Substitutions in an antibody Fv against a Nannocystis antitoxin domain protein

The target was the antitoxin Xre/MbcA/ParS toxin-binding domain-containing protein from Nannocystis.

Target sequence, possibly a single domain: MMENLEDHYAGDAAWNAFAPLFRGQLADYASAEQLKQLLGGDEELADVVYGSVGDSALQWVIQPIPALSGLSPVQCLASDKTRNRLREMLLRMPR

Starting Fv, with heavy and light chains each numbered sequentially: VH: EVQLVESGGGLVQPGGSLRLSCAASGFTISSYQMTWVRQAPGKGLEWIGYISIGGSVTYYASWAKSRSTISRDTSKNTVYLQMGSLRAEDMAVYYCARTRKNLPGVLDAWGQGTTVTVSS VL: AIRMTQSPSSFSASTGDRVTITCQASESVNNLLSWYQQKPGKAPKLLIYYVNNLHSGVPSRFSGSGSGTDFTLTISSLQPEDFATYYCAQLDVFSNLSHVFGGGTKVEIK

Computed backbone of the complex, before any changes:
């Protein structure tokens, strides 16, 4: 049974310590600007996404994902609750 | 409180050019993707192009790419559309619109439009 | 590139009618589709974003549904202020985030 990831979100302090580790990841991505725009201009989030999924990032952010309760990453940005769901999924991804 | 006001429309000759302004209030344009859309008399909406969040890139519809420039002046909180080589089919109401923050593709604020008439 | 076909192009309806408007994409698309309302001489207004989410202040009689190639806007009980032209718009992610509008559906009073 999939949990509601946002209920387990580690918090903004954890995110703010985690996300800067990906700074500069977009430098090698041909679709970096499109990815940033899809993610609301959030370059930090785009760095994390690209650093996590690689060259398929543009396709990945628009597809439904079971861990996000069927939302896409782009759809998750519509509210704080679902934004936290996306952040927690990214925090949990194997590295 | 969010408002967009287009200006600069009017009568132009074929082969001429237009320069439209979109003055924004109630928000800072550099924090949003800003989009131009037009509507010919009795016709539907047609996307022209946009300027990215932060203003670093612009994108255009294929038909507009060779003759259009979207730019901005952040000190005036204003977006511009310049288009050359005008033809009869460019006669339209020109709207500027704002993409809602974190909702790509969603135009949540529109101006009232400015009308461009292309003479024969 | 994605094309959006809206149907019907126009129709007449009475206050209280249930109204359904469709948009069909030329190929399977993502859920970045929005609906706009436009009254004569006025700018478009956002109604629904991402298929089925009501924009702030939009009455609950408006709803959206669909996936893949087929999307619908429904007005459950048409009100006098709902006589307008309606447009769908799809974000074409793989064409530089271009906006693709349907041709519009004009709802007229019977």

However plausible they seem, all structures and binding effects described here were computed rather than measured.

1. Changing heavy isoleucine 53 to valine, heavy serine 56 to aspartate and heavy valine 57 to isoleucine gave a mutant that ranked worse than the starting baseline. Heavy Ile53 had rested on the target's Gly40 and Gly41 and made a backbone hydrogen bond to its Gln37. Heavy Val57 had lain against target Glu33, which heavy Ser56 only grazed. The mutant could not be placed reliably; a shorter reach toward the glycines or an acid near Glu33 may have contributed.

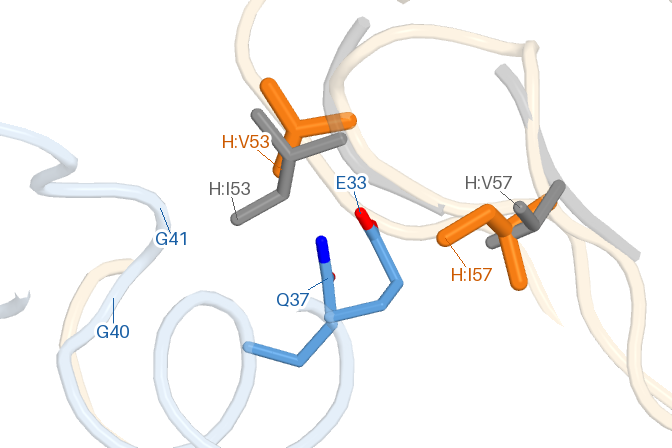
Heavy isoleucine 53 to valine and valine 57 to isoleucine, overlaid on the baseline pose, with old side chains gray, new ones orange, and target Glu33, Gln37, Gly40 and Gly41 blue. Only one of the repeated predictions is pictured each time, with dashes for its possible hydrogen bonds; the text goes by what most predictions agree on, which may be fewer bonds.

2. Heavy isoleucine 53 to threonine, paired with light asparagine 31 to aspartate, was inferior by the score. Threonine offered less nonpolar surface to the target's glycine loop, while aspartate put a charge where light Asn31 had brushed target Gln75. Either could have been responsible, and the new contacts were uncertain.

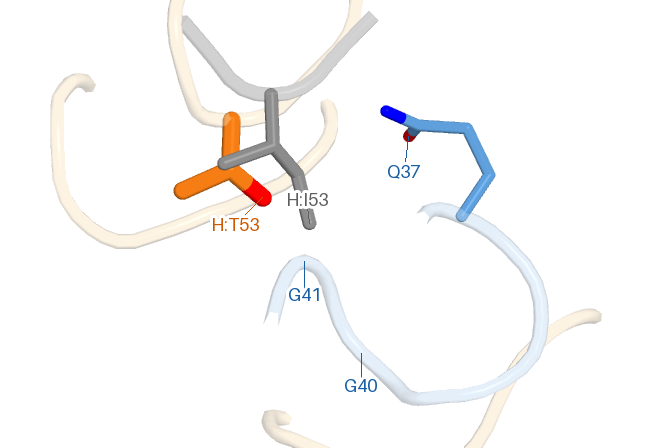
Heavy isoleucine 53 to threonine beside target Gln37, Gly40 and Gly41.

3. The predicted effect of light leucine 32 to isoleucine was negative. The leucine had made only glancing contact with target Leu38, Ile62 and Val74, yet the mutant had no dependable pose. Isoleucine branches closer to the backbone, so shape may have mattered at the edge of this hydrophobic patch.

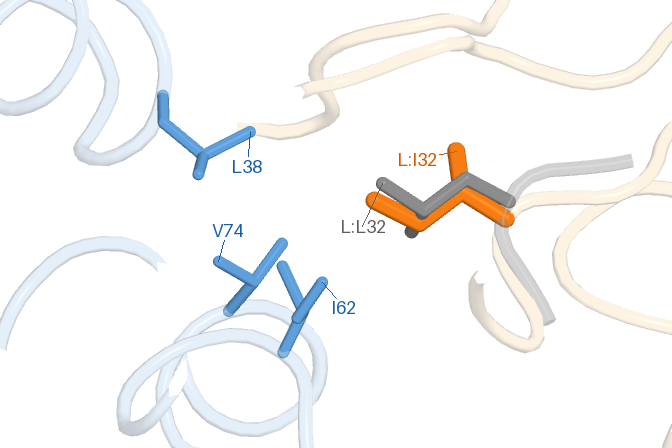
Light leucine 32 to isoleucine near target Leu38, Ile62 and Val74.

4. Together, light valine 93 to threonine and light asparagine 96 to valine were predicted to be harmful. Light Val93 had nestled against target Leu38, Leu58 and Ile62, and light Asn96 had hydrogen-bonded to target Gln34. The new arrangement was unresolved, but the chemistry suggested two mismatches: a hydroxyl among hydrocarbons, and a hydrocarbon facing an amide.

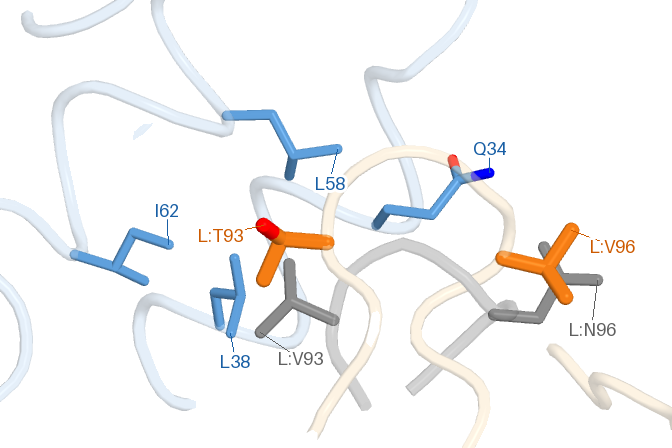
Light valine 93 to threonine and asparagine 96 to valine, with target Gln34, Leu38, Leu58 and Ile62.

5. A mutant combining heavy isoleucine 53 to serine with heavy asparagine 102 to histidine ranked worse. Serine removed most of the side chain that had covered the target's glycines, and histidine brought a ring where heavy Asn102 had met target Leu77. No trustworthy pose emerged. All three smaller replacements for heavy Ile53 had now ranked worse, hinting that its bulk mattered, although none was tested alone.

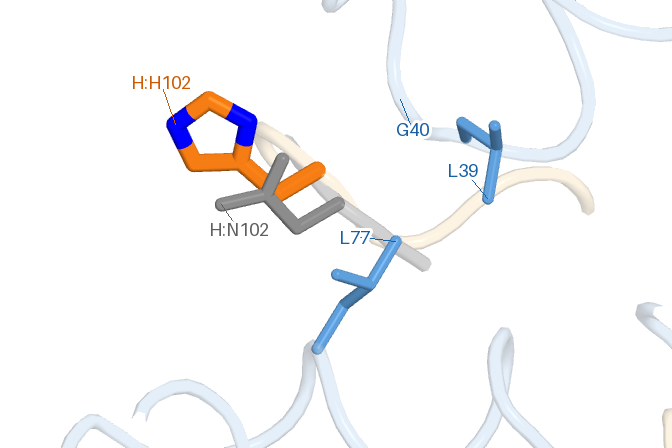
Heavy asparagine 102 to histidine near target Leu39, Gly40 and Leu77.

6. Heavy leucine 103 to phenylalanine, light tyrosine 50 to phenylalanine and light leucine 97 to arginine had a negative predicted effect, leaving the starting design as the baseline. Heavy Leu103 had contacted target Ala78, light Tyr50 target Val74 and Gln75, and light Leu97 target Gln34, Gln37 and Leu38. A long, charged arginine beside Leu38 was a plausible liability, but the mutant's placement was doubtful and the substitutions could not be separated.

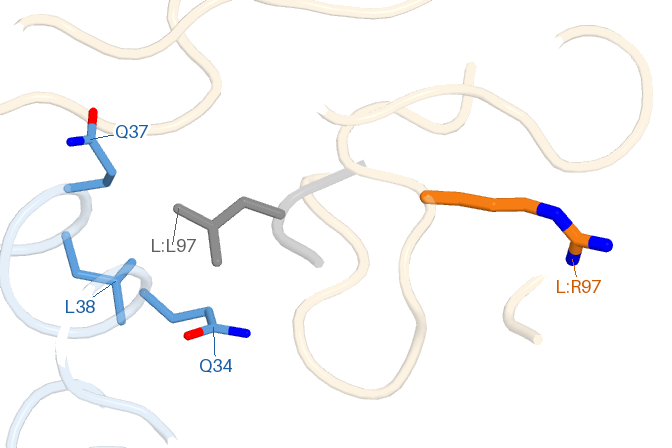
Light leucine 97 to arginine, overlaid on the baseline pose, with target Gln34, Gln37 and Leu38.

7. Heavy glycine 55 to serine was superior by the score, and this mutant became the baseline. The glycine had no consistent target contact, whereas serine just reached target Glu33. A small hydroxyl suits a carboxylate neighbor, and serine also restricts the backbone more than glycine does. With so faint a contact, a steadier CDR-H2 loop was an equally reasonable explanation.

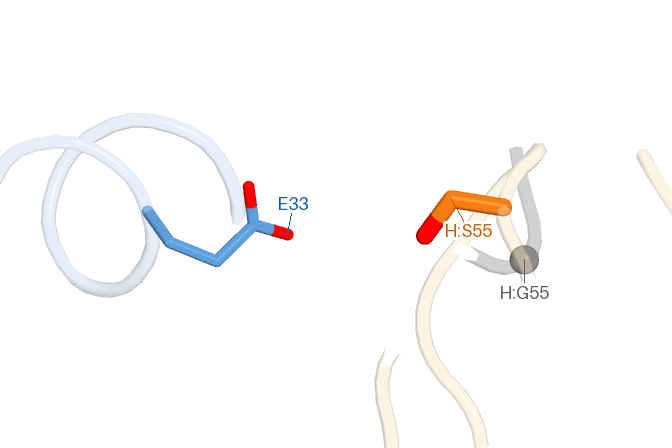
Heavy glycine 55 to serine beside target Glu33.

8. With light serine 98 to glycine, the design ranked far worse than the new baseline. The serine had not steadily engaged the target and the mutant's pose was uncertain, so contacts did not explain the result. Glycine may have loosened the CDR-L3 loop, which presented several interface residues.

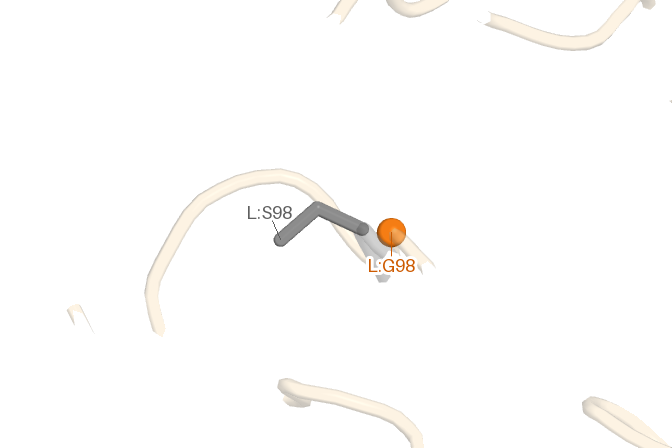
Light serine 98 to glycine, with no target residue close enough to draw.

9. Light asparagine 96 to isoleucine was predicted to be very harmful. Isoleucine's side chain could not reproduce the hydrogen bond to target Gln34, and no reliable complex was obtained. This single substitution echoed the valine in mutant 4, suggesting that a branched, nonpolar residue was a poor match for this polar site.

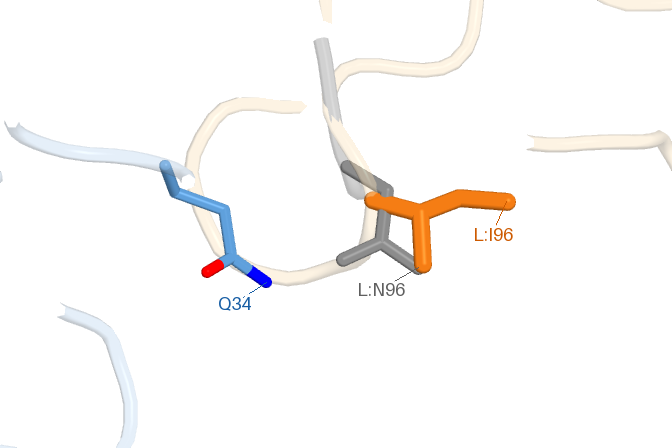
Light asparagine 96 to isoleucine beside target Gln34.

10. The mutant carrying heavy tyrosine 59 to glutamate and light asparagine 30 to lysine was far inferior by the score. In the baseline, heavy Tyr59 leaned on target Glu33 and light Asn30 on target Ile62. The new contacts could not be established, but glutamate may have been repelled by Glu33, and lysine's charge may have been unwelcome beside nonpolar Ile62.

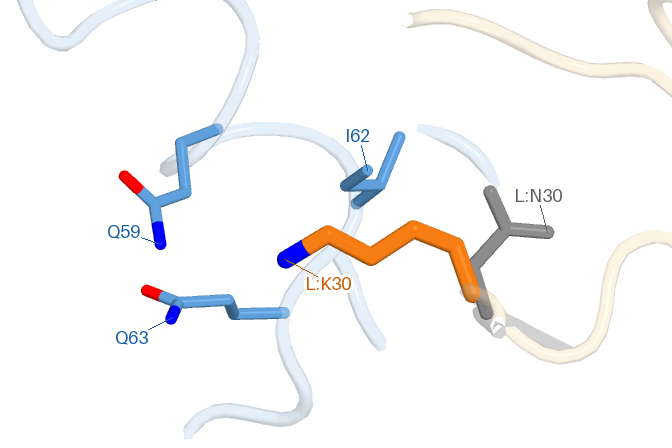
Light asparagine 30 to lysine, overlaid on the baseline pose, with target Gln59, Ile62 and Gln63.

11. For heavy tyrosine 59 to leucine, heavy proline 104 to isoleucine and light tyrosine 50 to asparagine, the predicted effect was strongly negative. Heavy Pro104 had sat against target Leu38 and Val74, with heavy Tyr59 on target Glu33 and light Tyr50 on target Gln75. The mutant lacked a convincing pose. Losing two aromatic surfaces, the proline's constraint on CDR-H3, or both could have accounted for the drop.

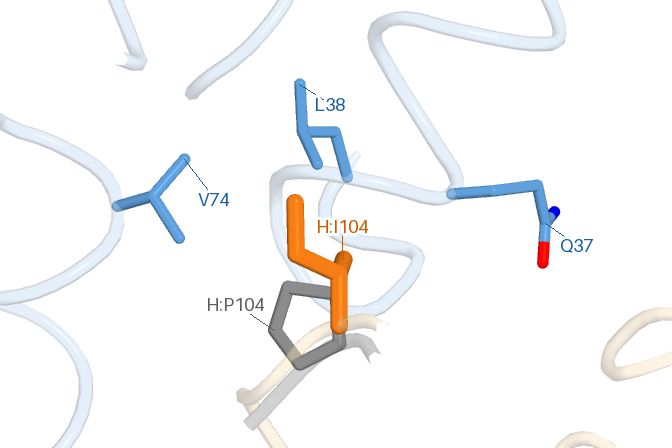
Heavy proline 104 to isoleucine, overlaid on the baseline pose, with target Gln37, Leu38 and Val74.

12. Heavy serine 56 to aspartate, heavy leucine 107 to methionine and light leucine 97 to asparagine were jointly predicted to be helpful, and all entered the baseline. Light Leu97 had contacted target Gln37 and Leu38; asparagine kept Leu38 and both touched and hydrogen-bonded to target Gln34, while light Asn96 lost its bond to that residue. Neither heavy position had a lasting target contact before or after. Elsewhere, heavy Lys101 reached target Gly40, heavy Pro104 reached target Leu77, and heavy Asn102 hydrogen-bonded to the backbone of target Ala78. The new amide pairing was an attractive explanation, but a shift in CDR-H3 could also have contributed.

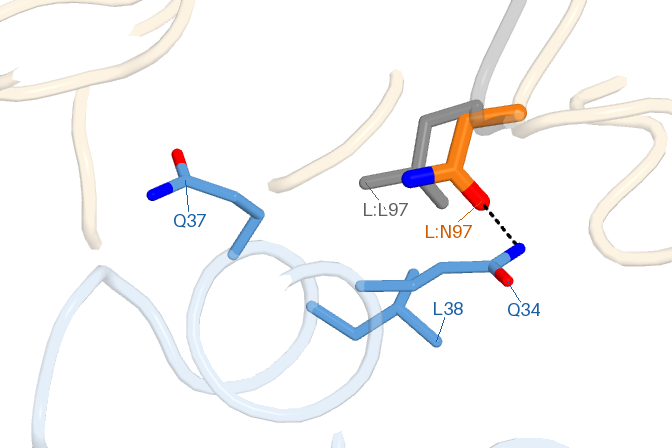
Light leucine 97 to asparagine among target Gln34, Gln37 and Leu38.

13. Substituting light leucine 91 to asparagine, light valine 93 to proline and light asparagine 97 back to leucine produced a mutant that ranked far worse. Light Leu91 had only skimmed target Leu38. Light Val93 had contacted target Leu38 and Ile62 and made a backbone hydrogen bond to target Gln34, also the partner of light Asn97. Although the resulting pose was unclear, proline may have distorted the loop, and leucine's side chain could not hydrogen-bond.

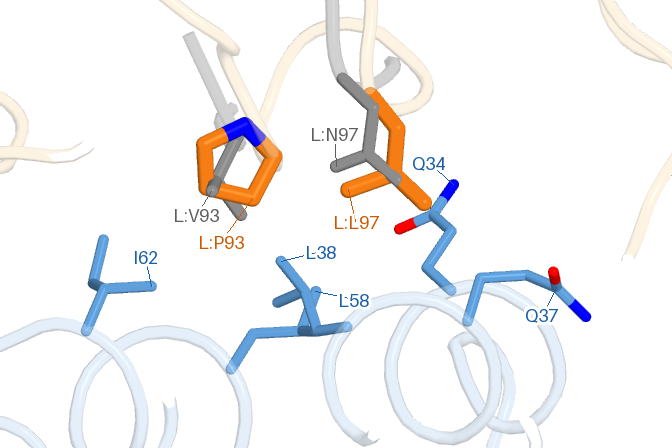
Light valine 93 to proline and asparagine 97 to leucine, with target Gln34, Gln37, Leu38, Leu58 and Ile62.

14. Heavy serine 31 to aspartate with heavy arginine 100 to glycine ranked better, and both were carried forward. Neither position engaged the target steadily in either design. Heavy Lys101 lost its contact with target Gly40, and heavy Asn102 its hydrogen bond to target Ala78, so contacts did not explain the gain. Altered charge or greater freedom in CDR-H3 remained possibilities.

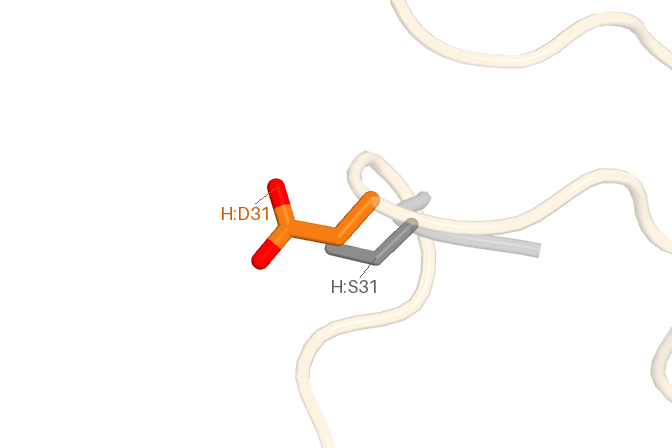
Heavy serine 31 to aspartate, with no target residue near enough to show.

15. The combination of heavy valine 57 to threonine, light leucine 91 to glycine and light phenylalanine 94 to histidine was far inferior by the score. Light Phe94 had covered target Leu58, Gln59 and Ile62, heavy Val57 had met target Glu33, and light Leu91 had grazed target Leu38. The mutant could not be positioned with confidence. A smaller, more polar ring may have covered the hydrophobic patch poorly, and glycine may have left a cavity.

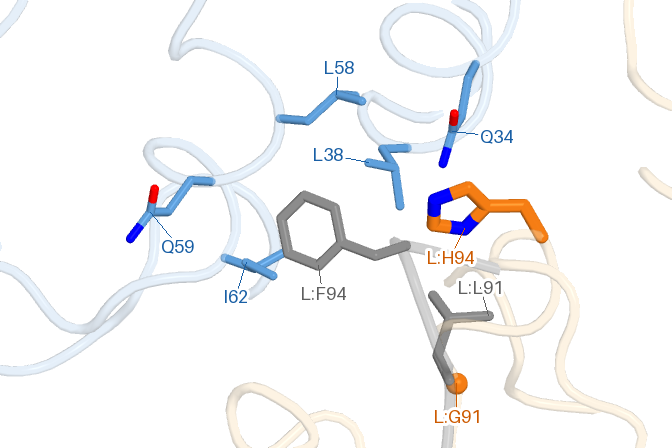
Light phenylalanine 94 to histidine and leucine 91 to glycine, overlaid on the baseline pose, with target Gln34, Leu38, Leu58, Gln59 and Ile62.

Mutant 14 was the best design, ranking far better than the start, with a confidently predicted interface. Its heavy chain carried serine 31 to aspartate, glycine 55 to serine, serine 56 to aspartate, arginine 100 to glycine and leucine 107 to methionine. Its light chain carried leucine 97 to asparagine.

Final sequence: VH: EVQLVESGGGLVQPGGSLRLSCAASGFTISDYQMTWVRQAPGKGLEWIGYISIGSDVTYYASWAKSRSTISRDTSKNTVYLQMGSLRAEDMAVYYCARTGKNLPGVMDAWGQGTTVTVSS VL: AIRMTQSPSSFSASTGDRVTITCQASESVNNLLSWYQQKPGKAPKLLIYYVNNLHSGVPSRFSGSGSGTDFTLTISSLQPEDFATYYCAQLDVFSNNSHVFGGGTKVEIK

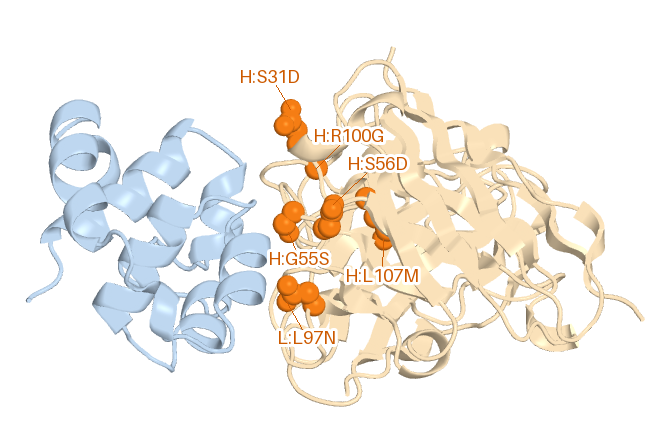
The whole final complex, with the target pale blue, the binder pale orange and the substituted side chains as orange spheres.

The predictions favored nonpolar cover for the target's helical surface: light Val93 and Phe94 across target Leu38, Leu58 and Ile62, light Leu32 on target Val74, and heavy Leu103 and Pro104 across target Leu38, Val74, Leu77 and Ala78. Light Asn30, light Tyr50 and heavy Asn102 added contacts with target Ile62, Gln75 and Leu77, respectively. Bulky heavy Ile53 covered the target's glycine loop, with heavy Ser52 on target Gln37 and heavy Val57 on target Glu33.

At the target's polar residues, the predictions favored compact hydrogen-bonding partners. In the final model, heavy Ser55 bonded to target Glu33, while light Asn97 and the backbone of light Val93 bonded to target Gln34.

The clearest things to avoid, each tested alone, were isoleucine at light 32 or 96 and glycine at light 98. Less certainly, because they came in combinations, the predictions disfavored shrinking heavy Ile53, replacing heavy Tyr59 or Pro104, making light 93 or 94 more polar, and putting positive charge at light 30 or 97 beside the target's hydrophobic patch.